Q: The target is acyl-CoA dehydrogenase from Enterobacterales, possibly a single domain of it: MKLLTVLPLMILCFSAKASDFKKINGIISLYQSKNQTTFSINSSLGTTSGVCEIGGELTLIDARKGQRNRWVYSDQSSMCVVLISELDNGAMQVISKDCDKYCGVTSIGSINGTYNK

The starting binder is a nanobody: EVQLVESGGGVVQPGGSLRLSCAASGFTFDIVMLYWYRQAAGIERELIAAINLRGSTTYVDSVKGRFTISRDNSENTMYLQMNSLRAEDTGLYYCATKAILGDDEIERYWGQGTLVTVSS

This is the structural model for those sequences.
């Protein structure tokens, strides 16, 4: 009776570094790899059923006093802009303009705010 | 003070070409998305082309293949190359952006527009 032992193939994987930050009814995830930082936001307003969902590629820009890092996202098909600032305390401050297309009606405005680790 | 100043508009025959320029000042140019809008008589402004801070471009279908948006960050200038012009391209052409200001504010700015007339 032959028992064939199959050795598992070790696959080398390269993974992006991910970081999650939260506020009441919202999460932002940052995904950093060698050449690229991306984000995703999922948010709502309290007990409503609507959500905002937005994500994409971030561009690093010069930080201001009180910030460790700052990024901008600009939507290529609209005038939606998201500004993400990492504060000295490690929180993520998010400001957006003209991004309502990514939101259910009952969740408009829920993207904005301070997200903590 | 934020300023956007368009130039290069004029009268051209159908099938002709024009190059529009948008000179920008008063904000950090290389970190913003830049837009061209046009407005025909009696119609709301329409977005026709956009270019992001890395140079990636988007066009509406009616201009795709005929118009080319570009930016020169060293000259703080955006361009619109318009080829194979048609009568329906007649209108007032605006450059626009969302500038990031010193208080982490995002504000929309428009130029005053440059007129393009396509007629035989």
């Amino acid at each position: 009776m032959k028992l064939l032992t199959v050795l598992p193939l070790m696959i080398l994987c390269f993974s992006a570094k991910a970081s999650d930050f939260k506020k009441i009814n919202g999460i932002i995830s940052l995904y950093q790899s060698k050449n690229q930082t991306t984000f995703s936001i999922n948010s709502s307003l309290g007990t409503t059923s609507g959500v905002c969902e937005i994500g994409g590629e971030l561009t690093l820009i010069d930080a201001r006093k009180g910030q460790r890092n700052r990024w901008v996202y600009s939507d290529q098909s609209s005038m939606c802009v998201v500004l993400i600032s990492e504060l000295d305390n490690g929180a993520m401050q998010v400001i957006s303009k003209d991004c309502d297309k990514y939101c259910g009606v009952t969740s408009i405005g829920s993207i904005n705010g301070t997200y903590n680790k | 003070e934020v300023q956007l100043v368009e130039s290069g508009g004029g009268v051209v025959q159908p099938g002709g070409s024009l190059r529009l320029s948008c000179a920008a000042s008063g904000f950090t140019f290389d970190i913003v998305m830049l837009y061209w809008y046009r407005q025909a008589a009696g119609i709301e402004r329409e977005l026709i082309a956009a270019i992001n801070l890395r140079g990636s471009t988007t066009y509406v279908d009616s201009v795709k293949g005929r118009f080319t948006i570009s930016r020169d960050n060293s000259e703080n200038t955006m361009y619109l190359q318009m080829n194979s012009l048609r009568a329906e391209d007649t209108g007032l052409y605006y450059c626009a952006t969302k500038a990031i200001l010193g208080d982490d504010e995002i504000e929309r700015y428009w130029g005053q527009g440059t007129l393009v007339t396509v007629s035989s």

Where do they meet?

A: Every structure and outcome here is an in silico prediction, drawn from a model's view of the interface rather than from measurement. Numbering runs sequentially along each chain, not by an antibody scheme.

The site lies mostly on strands, where target V72, M79, V81, L83 and I95 form a hydrophobic patch. Around it are target E57, T59 and Q76, which meet the binder's CDR2, and target R64, R70, K97 and D98, which pair with charges in CDR3. Each mutant is made from and compared with the working design, the best so far, initially the starting nanobody.

Q: Is the S56->H mutant, in CDR2, expected to keep, gain or lose binding?

A: It is likely to keep it. Histidine preserves serine's hydrogen bond to target Q76 and also rests against that residue, while binder M33 and T58 each give up a contact with it. The trade seems even, and S56 stays.

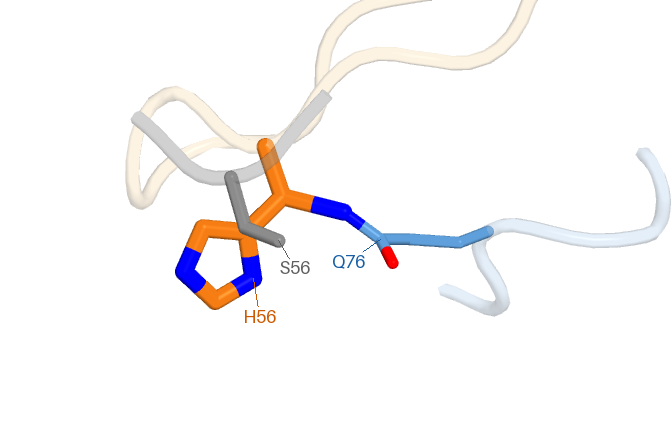
S56->H beside target Q76, with the old side chain in gray, the new one in orange and the target in blue. The close-ups each come from a single predicted structure, whose polar contacts are dashed; the text counts only contacts that most of the models share.

Q: If R54->W goes into CDR2, is the complex more or less stable?

A: Less stable, by prediction. Binder R54 lies against target E57, forms a salt bridge with it and hydrogen-bonds to target T59. The mutant cannot be placed reliably, but tryptophan has no charge to pair with a glutamate, which may explain the loss. R54 stays.

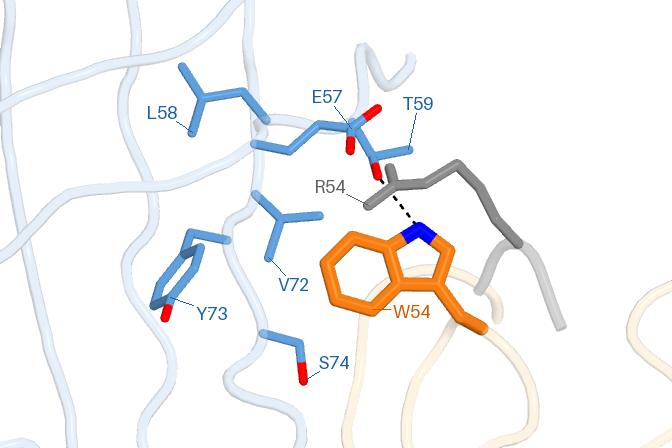
R54->W with target E57, T59, V72 and S74.

Q: Is the binder improved by I106->W, in CDR3?

A: It appears not; predicted binding worsens. Binder I106 nestles against target V81, I95 and K97. No dependable pose emerges with tryptophan, whose rings may be too large for that space, so isoleucine remains.

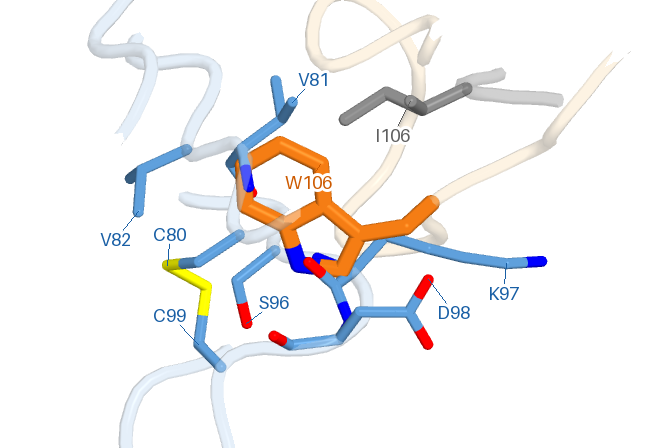
I106->W, laid onto the earlier design's pose, with target V81, S96, K97 and D98.

Q: What is expected of binding with N52->D, in CDR2?

A: A large gain is predicted, and this becomes the working design. Asparagine only grazes target Q76, aspartate only grazes target S74 and Q76, and binder M33 stops leaning on Q76. These contacts do not explain so large a change.

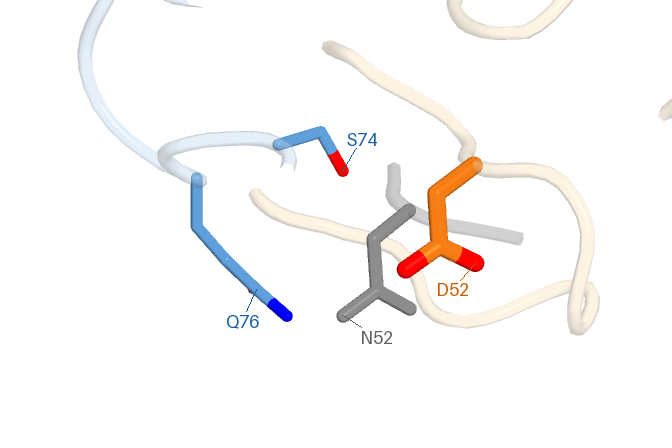
N52->D with target S74 and Q76.

Q: With Y35->F/L53->Y, in CDR1 and CDR2, is the complex more or less stable?

A: Far less stable in the prediction, so neither is kept. Binder Y35 rests on target M79 and binder L53 on target T59, while the mutant's placement is uncertain. One replacement removes a hydroxyl and the other adds a bulky ring, and either could be responsible.

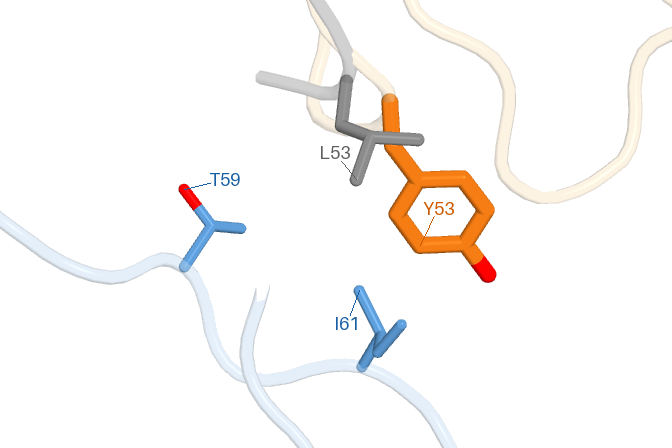
L53->Y with target T59 and I61.

Q: Does I100->L, in CDR3, improve the binder?

A: Apparently not; computed binding falls sharply, and I100 stays. Both side chains touch target L83. Elsewhere, binder T58 and D103 gain contacts, but the working design's salt bridge from D30 to target R70 disappears, as does the packing of binder V32 on target V81 and binder K98 on target M79. Moving the side chain's branch point may shift how the binder sits.

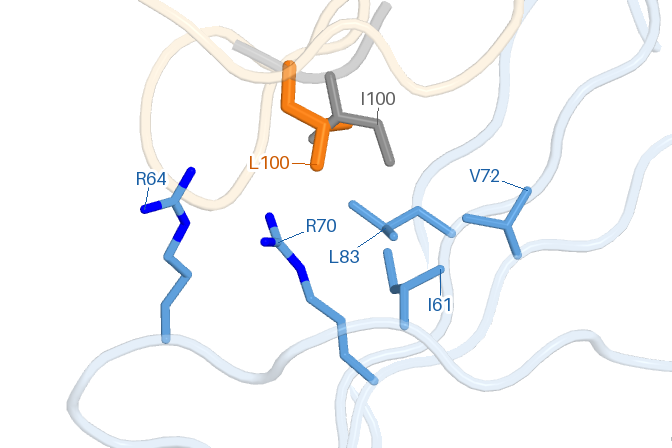
I100->L with target I61, R64, R70, V72 and L83.

Q: Should M33->H/I100->W, in CDR1 and CDR3, keep, gain or lose binding?

A: It is likely to lose a great deal, and the pair is dropped. Binder M33 lies against target S74 and binder I100 against target L83; the mutant has no trustworthy pose to compare. Tryptophan might crowd the patch, but its effect cannot be separated from histidine's.

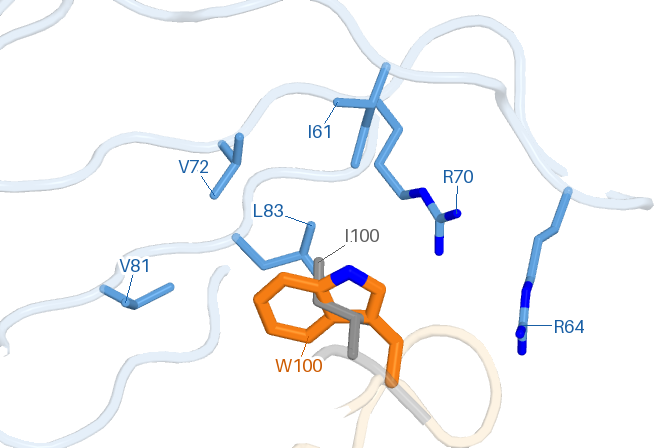
I100->W with target residues including V72, V81 and L83.

Q: How stable is the complex if K98->V goes into CDR3?

A: About equally stable, as modelled. Binder K98 forms a salt bridge with target D98, hydrogen-bonds to the backbone of target M79 and lies across M79 and V81. Valine retains only the V81 contact. Elsewhere, contacts with target R64 and V81 are lost, and the backbone of binder G102 gains a hydrogen bond to target R70. The lysine seems less necessary than its contacts suggest, though it stays.

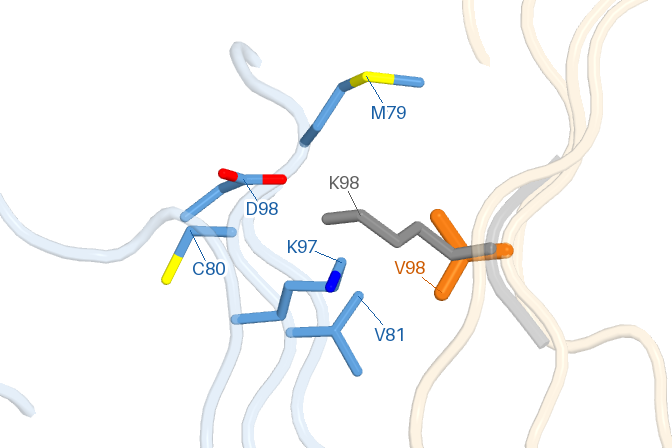
K98->V with target M79, V81, K97 and D98.

Q: Is the binder better with Y35->R/D104->S, in CDR1 and CDR3?

A: It appears not; predicted binding weakens, and neither is adopted. Binder D104 forms salt bridges with target R64 and R70, hydrogen-bonds to target Q67 and touches target L83, whereas serine hardly reaches the surface. Arginine at 35 exchanges packing on target M79 for hydrogen bonds to the backbone of target D75 and S78. Losing the aspartate's charge is a plausible cause, though it is not isolated.

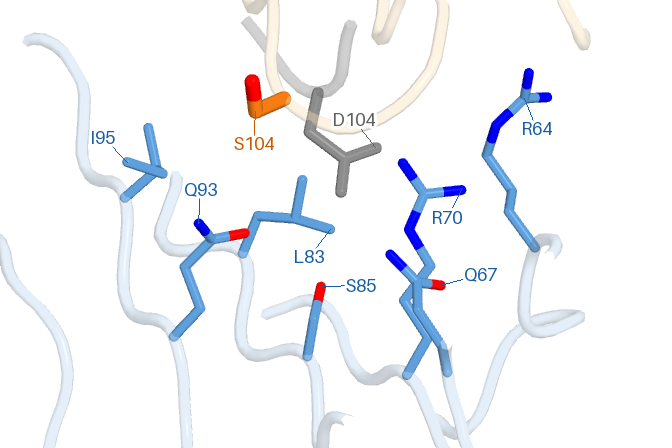
D104->S with target R64, Q67, R70, L83 and I95.

Q: Is D52->G, in CDR2, expected to keep, gain or lose binding?

A: A heavy loss is expected, so D52 remains. The aspartate just brushes target S74 and Q76, yet with glycine no convincing pose is found. Since aspartate outperforms both asparagine and glycine, its charge or its influence on loop shape may matter.

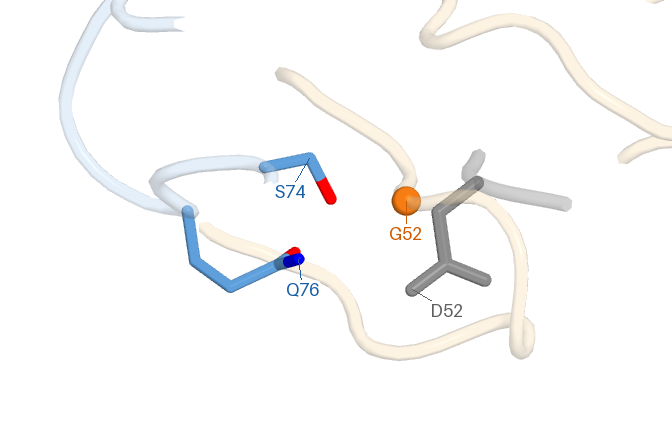
D52->G with target S74 and Q76.

Q: Does R54->Y, in CDR2, make the complex more or less stable?

A: Much less stable, by prediction. Binder R54 pairs with target E57 and both touches and hydrogen-bonds to target T59. Tyrosine, like tryptophan, leaves the pose unresolved. Both results suggest that a neutral ring cannot stand in for a flexible, positive side chain here, and R54 is retained.

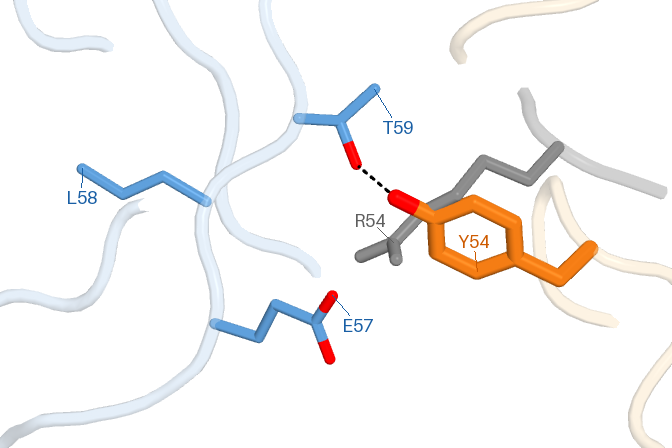
R54->Y with target E57, L58 and T59.

Q: Is the binder improved by D30->Y/T57->N, in CDR1 and CDR2?

A: It appears not; predicted binding hardly changes, and the working design stands. Binder position 30 swaps a salt bridge with target R70 for packing against target I61, perhaps an even exchange. Either residue at binder position 57 only skims target Q76.

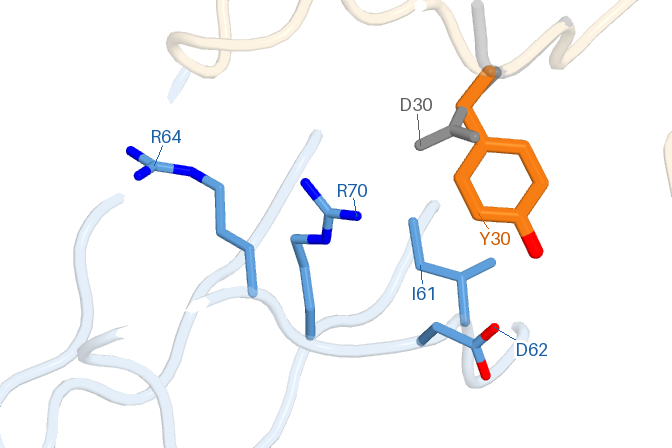
D30->Y with target I61, D62, R64 and R70.

Q: Does L53->P, in CDR2, look set to keep, gain or lose binding?

A: It is predicted to lose substantially, so L53 stays. Proline touches target T59 just as leucine does, but the surroundings rearrange: binder I31, M33 and I100 gain packing, binder V32 and R54 lose some, and binder D30 parts from target R70. Proline's constrained backbone may distort the loop.

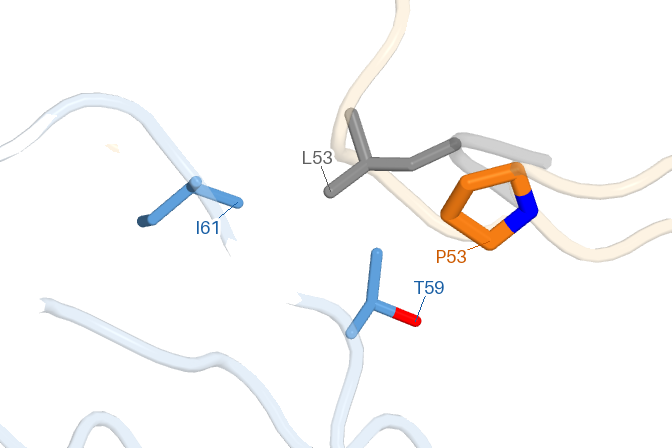
L53->P with target T59 and I61.

Q: With T57->N alone, is the complex more or less stable?

A: About equally stable in the model, and T57 stays. This CDR2 position still scarcely meets target Q76, while binder T58 trades its hydrogen bond to Q76 for packing. That suggests D30->Y is also roughly neutral in the earlier pair.

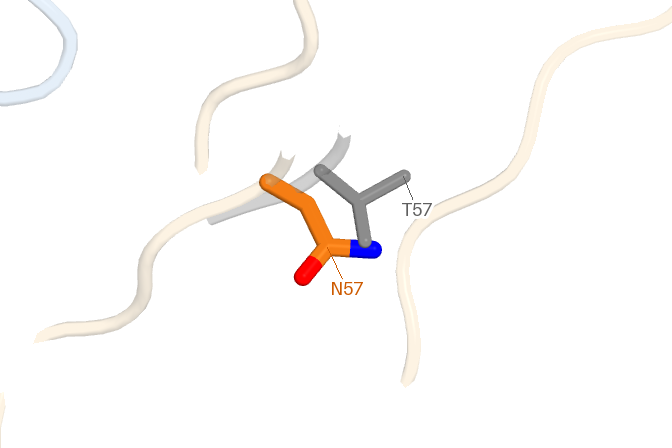
T57->N, with no target residue close enough to be drawn.

Q: Does D30->I/R108->D, in CDR1 and CDR3, improve the binder?

A: It appears so; predicted binding strengthens, and both enter the working design. The contacts make this hard to explain. Binder position 30 loses its salt bridge to target R70. Binder position 108 loses packing on target M79 and a salt bridge to target D98, and now puts a like charge beside D98. Binder I100 does gain contact with target V72, which may compensate, but neither replacement can be credited alone.

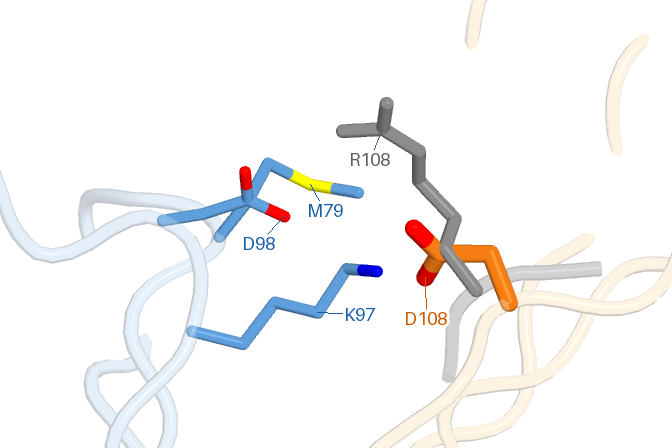
R108->D with target M79, K97 and D98.

Q: Is E105->R, in CDR3, expected to keep, gain or lose binding?

A: It is likely to gain, and it joins the working design. Neither side chain holds a lasting contact with the target, although binder S56 gains a backbone hydrogen bond with target Q76. The benefit may be indirect, through loop shape or overall charge.

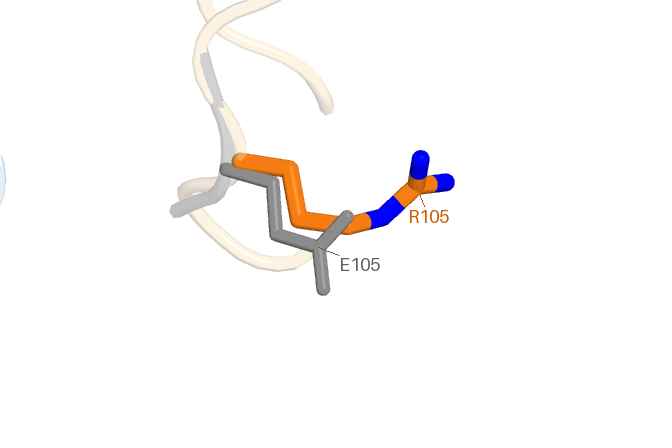
E105->R, with no target residue near enough to be shown.

Q: If I106->L goes into CDR3, is the complex more or less stable?

A: Less stable, as computed, so I106 stays. Leucine meets the same target residues, V81, I95, S96 and K97. Binder R54 and D108 gain contacts, but binder E107 loses its salt bridge to target K97, binder I100 leaves target V72, and binder S56 loses its backbone bond with target Q76. With tryptophan also disfavored, isoleucine's particular shape seems to matter.

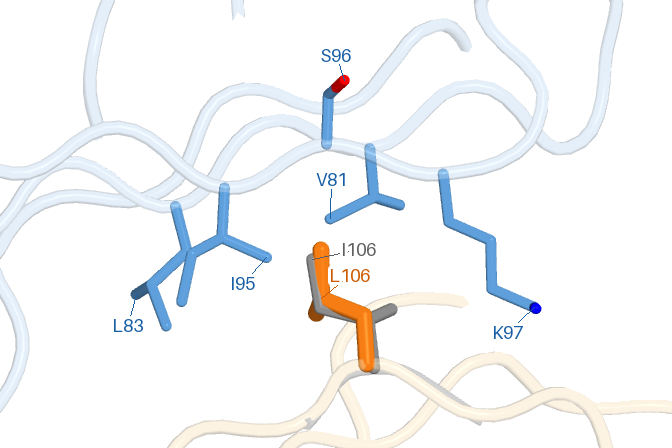
I106->L with target V81, L83, I95, S96 and K97.

Q: Which design comes out best overall?

A: The one carrying D30->I/N52->D/E105->R/R108->D, which has a confidently modelled interface and is predicted to bind far better than the start: EVQLVESGGGVVQPGGSLRLSCAASGFTFIIVMLYWYRQAAGIERELIAAIDLRGSTTYVDSVKGRFTISRDNSENTMYLQMNSLRAEDTGLYYCATKAILGDDRIEDYWGQGTLVTVSS

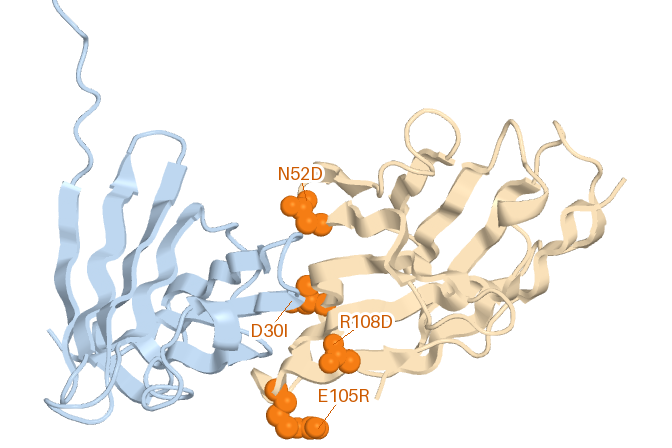
The whole final complex, with the target in pale blue, the binder in pale orange and the side chains that differ from the start as orange spheres.

Q: What does this target want from a binder?

A: The predictions favor closely fitted hydrophobic side chains ringed by polar partners. Binder I100 covers target V72 and L83, and binder I106 covers target V81 and I95, with isoleucine preferred even to leucine at both. Binder V32, M33, Y35 and L53 extend the packing.

At the rim, they favor arginine at binder 54, facing target E57, and aspartate at binder 52, which hydrogen-bonds to target Q76 in the final design. Binder D104, against target R64 and R70, and binder E107, against target K97, look worth keeping, though neither is tested alone. Binder R105 is favored without steady contact, and I30 and D108 are supported only as a pair.

They argue against aromatic rings at binder 54, tryptophan at 106, proline at 53 and glycine at 52. Salt bridges are not equally valuable here: designs lacking those from binder 30, 98 or 108 can hold or improve their predicted binding.